# Designing a minibinder for a halobacterial HxlR-type protein

The target is an HTH hxlR-type domain-containing protein from Halobacteria.

Target sequence: MTRPDSDSDDAGNAETLLSVTFEGPAPTIDVQDKARLFVQLGRAHTIPILHEFESDPGPRRFSELQETLDVPSTTLTDRLRELTADGFITRQSYDEIPPRVEYTATQKTLDLAPMFEYLCRWGVCYEF

Starting binder: MTNKERLEQLLDELEEEVAKDSLIYIMFIPMGRHAIKNNDKDKIKEYVEMAEIILKEVKKMNQ

A model of the two together, with the target as the first chain:
């Protein structure tokens, strides 16, 4: 049974989801860069953490992220370090007592928004 | 060993090494299995190359 609230929007939204227009041939990414993309995004918990940052870019504190995400704290520490090194987030430490450390999404992370939107829609369509 | 057999071996190893919430598990491994099922020789060859790189990096992270 179709949902009534989405019928007027969703027919257009399904085509709008695919309406991002790409002119010219698809960019060619070599095998090394394709593989590196999967490595960067394929570490445990990385996708959920990136999605959280894309949805709420920060500044975010470690304790706030722990409360929101079901990720062991040693893993969250490692992922935040890796995501900082890979340019997805920035880390800022403030000289306060106690010291305050905050993480903020970069544009690289914000530019993942279409990927997350597409994955959610694709997952609903095919029940993953 | 054929590319098809090699890809199956690489995907099996990746499945053992990666977390189930990783993009490698969720997307790359199924992409590889699909290419094998369809006998898509060009994709199988490309995915062997990708899987070897990915597995090398994953093993470095796990050491």
């Amino acid at each position: 049974m179709t949902r009534p609230d989405s019928d007027s929007d969703d027919a257009g939204n399904a085509e709008t989801l695919l309406s991002v227009t790409f002119e010219g041939p698809a960019p060619t990414i070599d095998v090394q860069d394709k593989a590196r993309l999967f490595v960067q995004l394929g570490r445990a918990h990385t996708i959920p953490i990136l999605h959280e940052f894309e949805s709420d870019p920060g500044p975010r504190r470690f304790s706030e992220l722990q409360e929101t995400l079901d990720v062991p704290s040693t893993t969250l520490t490692d992922r935040l370090r890796e995501l900082t090194a890979d340019g997805f987030i920035t880390r800022q430490s403030y000289d306060e007592i106690p010291p305050r450390v905050e993480y903020t999404a970069t544009q690289k992370t914000l530019d993942l928004a279409p990927m997350f939107e597409y994955l959610c829609r694709w997952g609903v369509c095919y029940e993953f | 060993m054929t590319n098809k057999e090699r890809l199956e071996q690489l995907l099996d190893e990746l499945e053992e090494e990666v977390a189930k919430d990783s993009l490698i598990y969720i997307m790359f491994i199924p992409m590889g299995r699909h290419a094998i099922k369809n006998n898509d020789k060009d994709k199988i060859k490309e995915y062997v190359e990708m899987a070897e790189i990915i597995l090398k990096e994953v093993k470095k992270m796990n050491q």

All structures and binding effects here are computed, not observed in experiments.

## Around the target's Phe38 and Leu41

The first step swaps the binder's Leu23 to Phe, His34 to Phe and Met50 to Ile. Leu23 touches the target's Phe38 and Leu41, Met50 touches its Val31, Lys34 and Phe38, and His34 has no steady partner. Is the target predicted to be held more firmly than by the parent, the best design so far? No, less firmly. The variant has no reliable pose, so its contacts cannot tell us why.

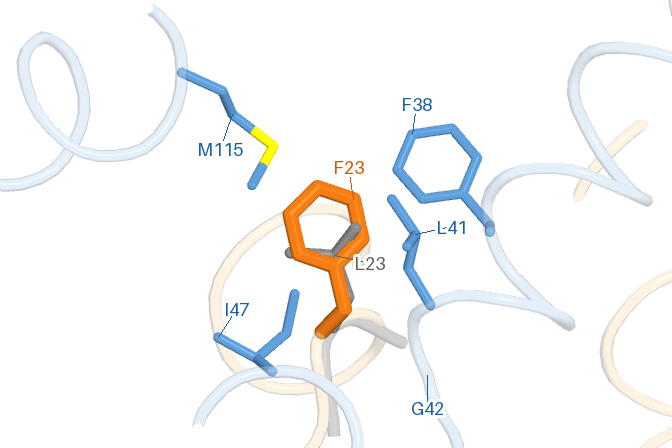
Leu23 to Phe near the target's Phe38, Leu41, Ile47 and Met115, with the old side chain gray, the new one orange and target residues blue. Throughout, dashed lines are the polar contacts of just the one model drawn; the discussion ignores those that don't recur across predictions.

Next come Ser22 to Gln, Leu23 to Val and Met61 to Asp, at binder positions touching the target's Gly42, its Phe38 and Leu41, and its Arg43, respectively. Does this variant retain less predicted affinity? Yes, it retains less. Its placement is uncertain, but the shorter Val may leave the hydrophobic patch underfilled.

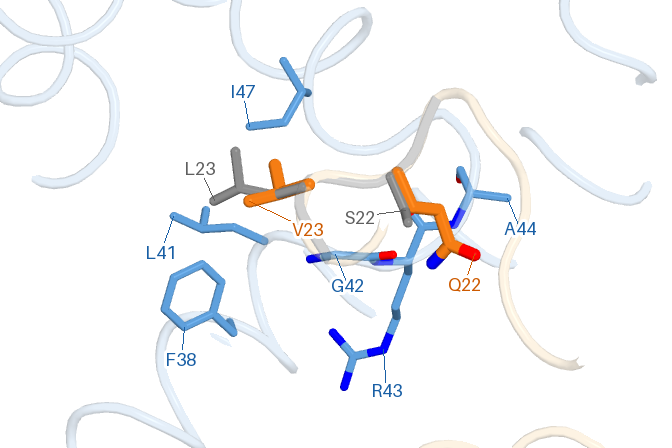
Leu23 to Val and Ser22 to Gln, laid onto the parent's pose near the target's Phe38, Leu41 and Gly42.

The binder's Ala19, Glu49 and Met61 rest on the target's Ala44, Val31 and Arg43, in that order. What is the net effect of Ala19 to Phe, Glu49 to Arg and Met61 to Leu? A net loss in predicted binding. No dependable pose emerges, and either the added loop bulk or the charge reversal could contribute.

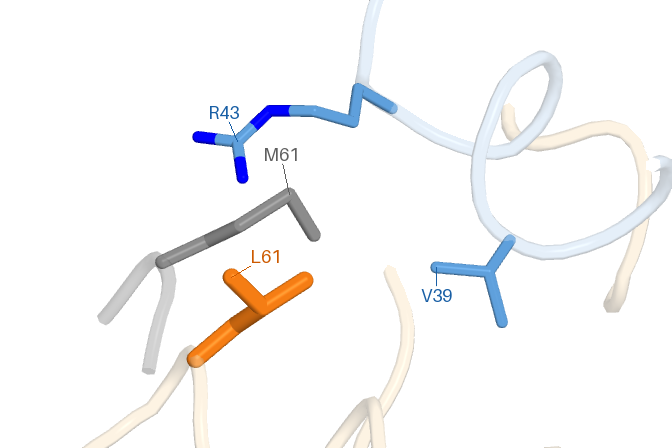
Met61 to Leu beside the target's Val39 and Arg43.

Would Leu23 to Arg, Glu46 to Leu and Glu57 to Arg be worth keeping? Leu23 lies on the target's Phe38 and Leu41, Glu46 touches its Val31 and forms a salt bridge with its Lys34, and Glu57 meets its Val39. No, modelled binding declines. The pose is unresolved, though putting charge into a greasy patch and removing a salt bridge are both plausible costs.

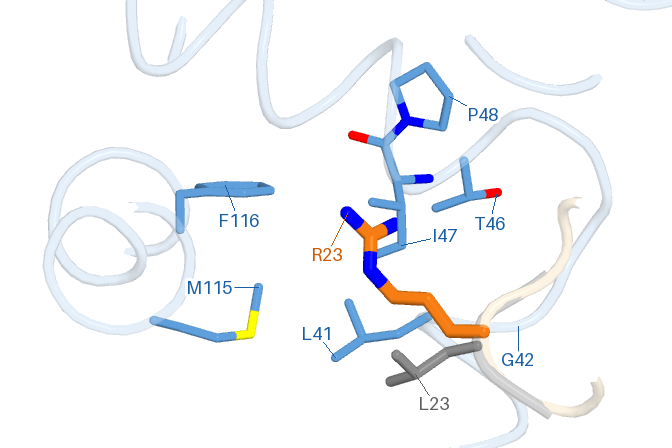
Leu23 to Arg, laid onto the parent's pose near the target's Leu41, Ile47 and Met115.

The next step combines Leu23 to Phe, His34 to Phe and Met61 to Trp. Again, Leu23 touches the target's Phe38 and Leu41, Met61 touches its Arg43, and His34 has no regular contact. Is the predicted grip firmer? Yes, far firmer, and this becomes the parent.

Phe23 keeps the old partners and reaches the target's Ile47 and Met115, while Trp61 spreads across its Val39, Gly42 and Arg43. The binder's Asp21 gains contact with the target's Ala44, and Phe34 still has no steady partner. The larger rings probably bury more surface. Both Phe swaps also appeared in the first step, so the gain seems to depend on having Trp61, keeping Met50, or both.

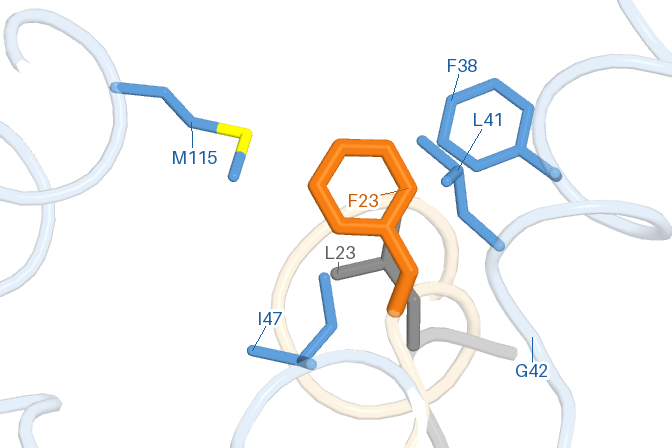
Leu23 to Phe among the target's Phe38, Leu41, Ile47 and Met115.

Now take Phe23 to Leu, Phe28 to Trp and Glu49 to Gln. Phe23 covers the patch just described, Phe28 touches the target's Phe38, and Glu49 its Val31. Is less affinity expected? Yes, less. Leu23 no longer reaches the target's Met115, Gln49 only grazes Val31, and Trp28 stays on Phe38. The binder's Met31 and Ile54 lose that same ring, and its Asp21 loses Ala44. Thinner packing is a likely cause.

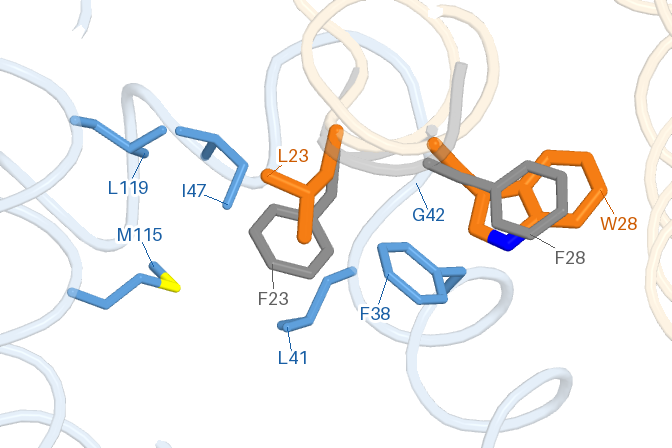
Phe23 to Leu and Phe28 to Trp near the target's Phe38, Ile47 and Met115.

## Along the target's helix from Val31 to Val39

The binder's Ser22 hydrogen-bonds to the backbone of the target's Gly42, and Glu46 pairs with the target's Lys34. What is the net effect of Ser22 to Asn and Glu46 to Phe? A large loss in computed binding. Asn22 keeps the hydrogen bond, and Phe46 touches the target's Val31 and Lys34 but cannot form a salt bridge. The binder's Ala19 and Asp21 lose the target's Ala44, and Asp21 loses its bond to the His45 backbone. The new packing apparently cannot repay these losses.

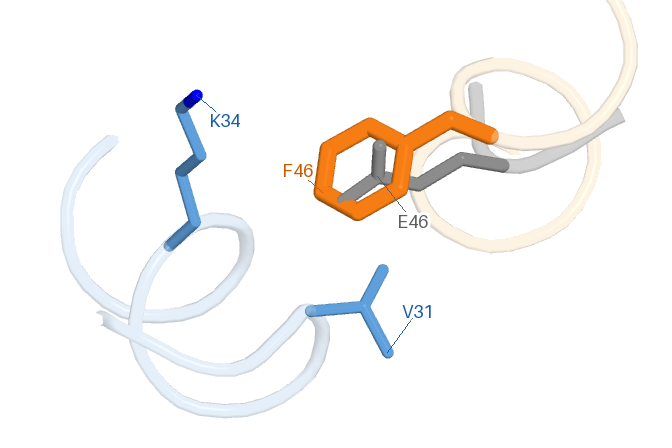
Glu46 to Phe beside the target's Val31 and Lys34.

Would Phe28 to Met, Ile53 to Pro and Glu57 to Ser be worth adopting? The old residues touch the target's Phe38, its Gln32 and Ala35, and its Val39, respectively. No, predicted binding falls sharply, with no trustworthy pose. Proline lacks a backbone NH and may disrupt the binder's third helix.

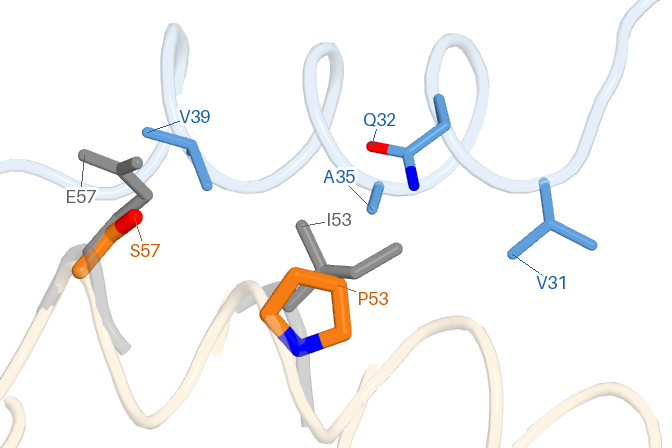
Ile53 to Pro and Glu57 to Ser, laid onto the parent's pose near the target's Gln32, Ala35 and Val39.

The binder's Phe28 touches the target's Phe38, and Ile54 touches its Ala35, Phe38 and Val39. Do Phe28 to Leu and Ile54 to Thr give a firmer predicted hold? No, about as firm, and the parent stays. Leu28 still meets Phe38, while Thr54 only brushes its three partners. In this pairing, neither a ring at 28 nor close packing at 54 appears essential.

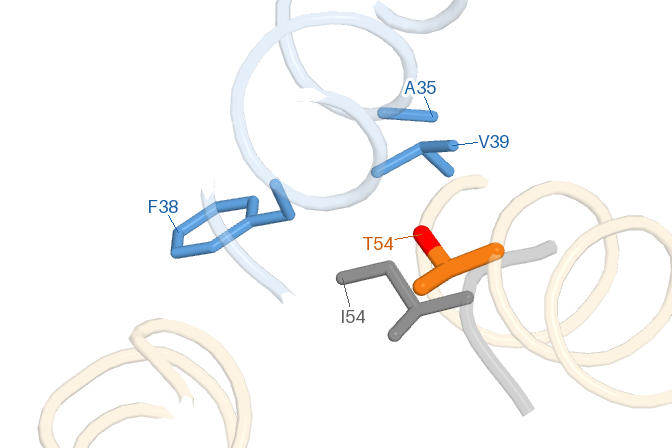
Ile54 to Thr facing the target's Ala35, Phe38 and Val39.

Consider Met31 to Val, Ile53 to Asn and Trp61 to Arg in the binder. Met31 touches the target's Phe38, Ile53 its Gln32 and Ala35, and Trp61 its Val39, Gly42 and Arg43. Does less modelled affinity remain? Yes, far less. The pose is uncertain, but all three swaps shed hydrophobic surface, and Arg61 might repel the target's Arg43.

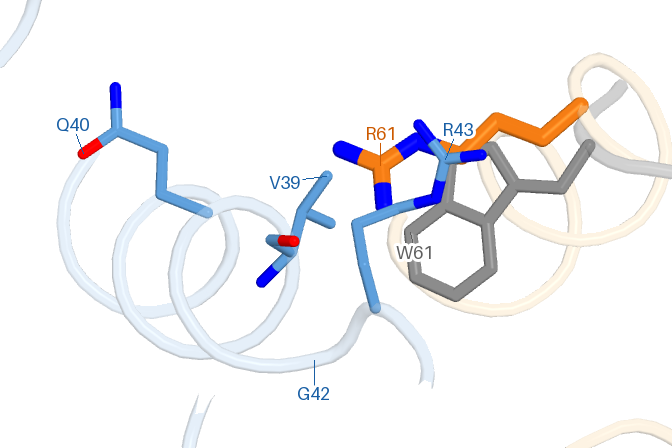
Trp61 to Arg, laid onto the parent's pose near the target's Val39, Gly42 and Arg43.

What is the net effect of Gln9 to Glu and Met50 to Ile? Gln9, in the binder's first helix, has no steady partner, while Met50 now touches the target's Val31, Lys34, Ala35 and Phe38. A net gain in predicted binding, making this the parent.

Glu9 also stays clear of the target. Ile50 keeps all its partners but Phe38, and the binder's Ile54 loses the target's Val39, so the contacts do not explain the gain. Ile50 also appeared in the first step, suggesting that its value depends on the accompanying swaps.

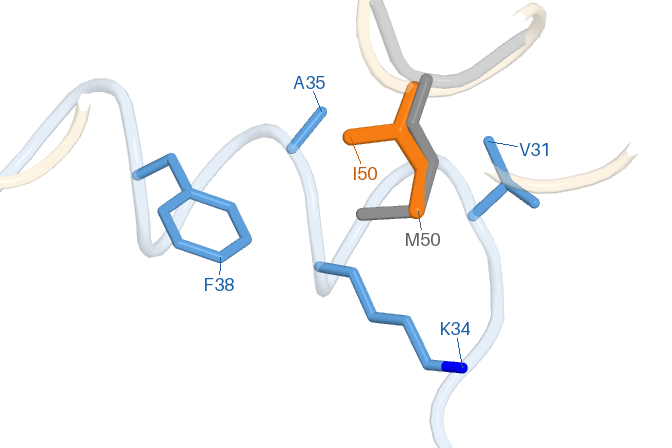
Met50 to Ile beside the target's Val31, Lys34, Ala35 and Phe38.

## The central Phe38 patch and its rim

The binder's Ile26, Phe28 and Glu57 touch the target's Phe128, Phe38 and Val39, respectively. Would Ile26 to His, Phe28 to Ser and Glu57 to Trp be worth keeping? No, expected binding drops steeply. No clear pose remains, though His and Ser are probably poorer partners for the target's nonpolar rings.

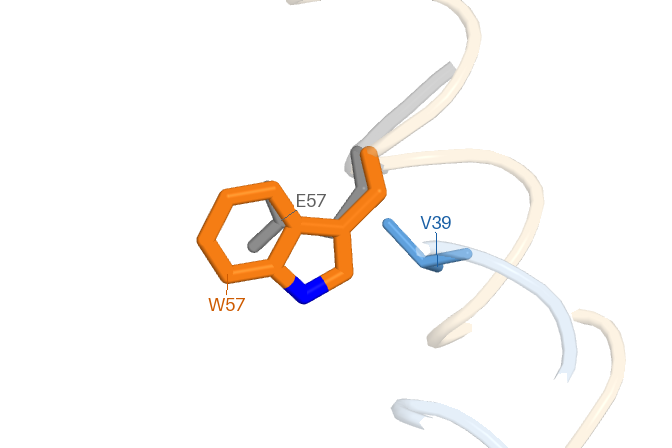
Glu57 to Trp, laid onto the parent's pose beside the target's Val39.

Do Ser22 to Met and Glu49 to Phe tighten predicted binding? Ser22 bonds to the backbone of the target's Gly42, and Glu49 rests on its Val31. No, binding is modelled as much weaker. The placement is unreliable, but Met cannot supply serine's hydroxyl, which may matter.

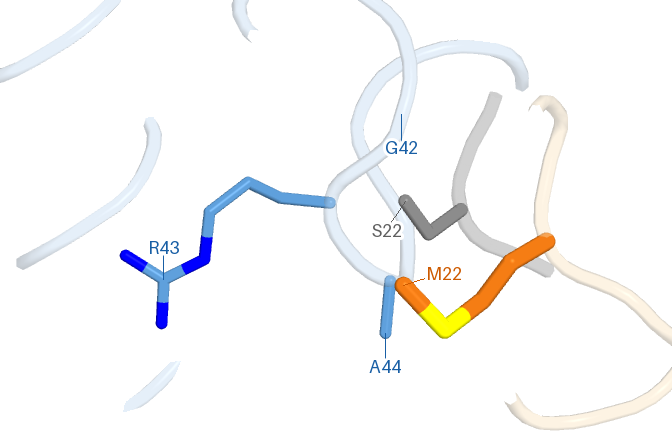
Ser22 to Met near the target's Gly42, Arg43 and Ala44.

Next are Phe28 to Trp, at the target's Phe38, and Ile53 to Leu, where Ile spans the target's Val31, Gln32 and Ala35. Is less predicted affinity retained? Yes, far less, and no pose is convincing. Both swaps stay hydrophobic, so shape may be the problem. Trp28 has now appeared in two losing variants, though never alone.

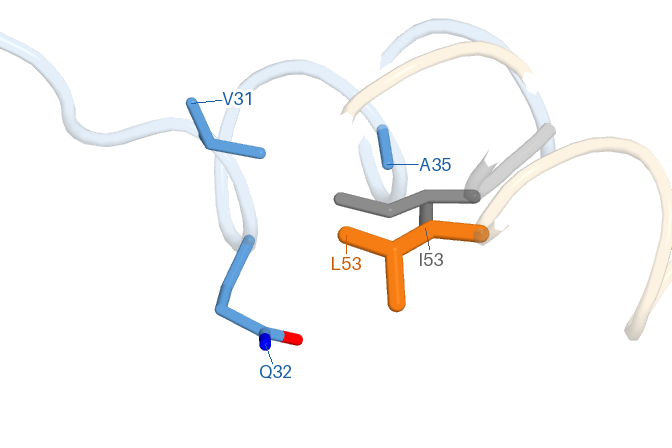
Ile53 to Leu beside the target's Val31, Gln32 and Ala35.

The binder's Ala19 touches the target's Ala44, Glu49 its Val31, and Ile54 its Ala35 and Phe38. What is the net effect of Ala19 to Leu, Glu49 to Val and Ile54 to Arg? A large predicted loss, without a settled pose. Position 54 accepted small, neutral Thr earlier, but long, charged Arg may not fit.

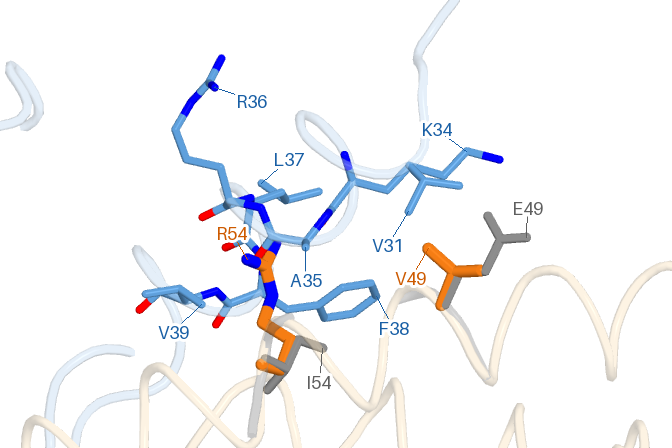
Ile54 to Arg and Glu49 to Val, laid onto the parent's pose near the target's Val31, Ala35 and Phe38.

Would Phe28 to Tyr, Ile50 to Val and Trp61 to Tyr be worth adopting? Phe28 meets the target's Phe38, Ile50 its Val31, Lys34 and Ala35, and Trp61 its Val39, Gly42 and Arg43. No, computed binding declines greatly. With no credible pose, it is unclear whether the added hydroxyls or the smaller residues at 50 and 61 matter more.

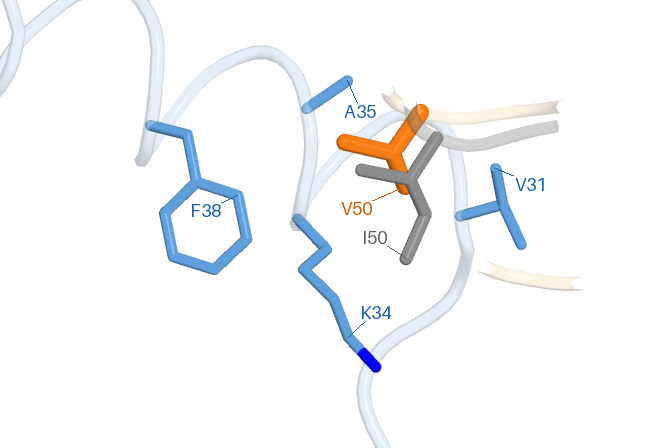
Ile50 to Val near the target's Val31, Lys34, Ala35 and Phe38.

The binder's Ile26 touches the target's Phe128, Met27 its Phe38 and Trp122, and Glu57 its Val39. Do Ile26 to Val, Met27 to Leu and Glu57 to Arg give a firmer predicted hold? No, a much looser one. The pose is doubtful, but shorter side chains may miss the target's rings, and Arg57 brings positive charge toward its Arg43.

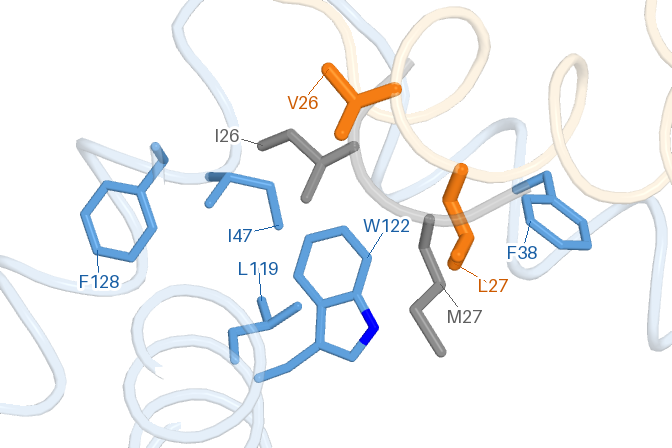
Ile26 to Val and Met27 to Leu near the target's Phe38, Trp122 and Phe128.

## The whole interface

The best design carries Gln9 to Glu, Leu23 to Phe, His34 to Phe, Met50 to Ile and Met61 to Trp. It is predicted to bind far better than the start, with a confidently modelled interface.

Final binder: MTNKERLEELLDELEEEVAKDSFIYIMFIPMGRFAIKNNDKDKIKEYVEIAEIILKEVKKWNQ

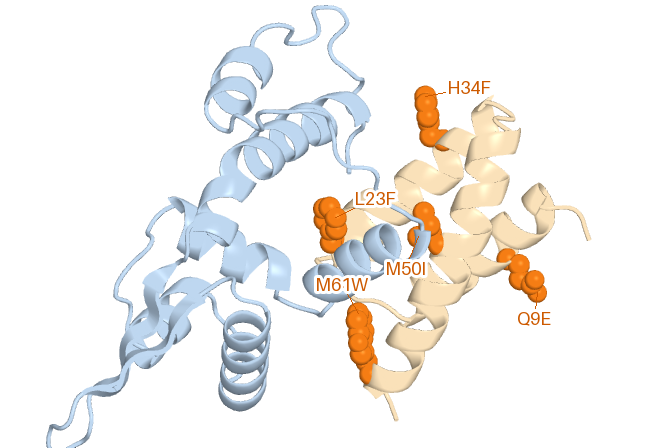
The final complex, with the target pale blue, the binder pale orange and side chains that differ from the start as orange spheres.

The predictions favor a hydrophobic cluster around the target's Phe38, made by the binder's Phe23, Ile24, Met27, Phe28, Met31 and Ile54. They favor large rings at binder position 23, reaching the target's Ile47 and Met115, and at 61, covering its Val39, Gly42 and Arg43. The binder's Ile26 meets the target's Phe128, and Ile50 and Ile53 flank its Val31 and Ala35.

At the edges, the favored design keeps small Ala19 on the target's Ala44, hydrogen bonds from Asp21 and Ser22 to the target's His45 and Gly42 backbone, and acidic Glu46 opposite its Lys34.

The predictions discourage Arg on the binder's contact face, proline in its third helix, bulk at 19, and Trp or polar residues at 28, although Leu28 with Thr54 is tolerated. Every step changed several residues, so these preferences are inferences from combinations.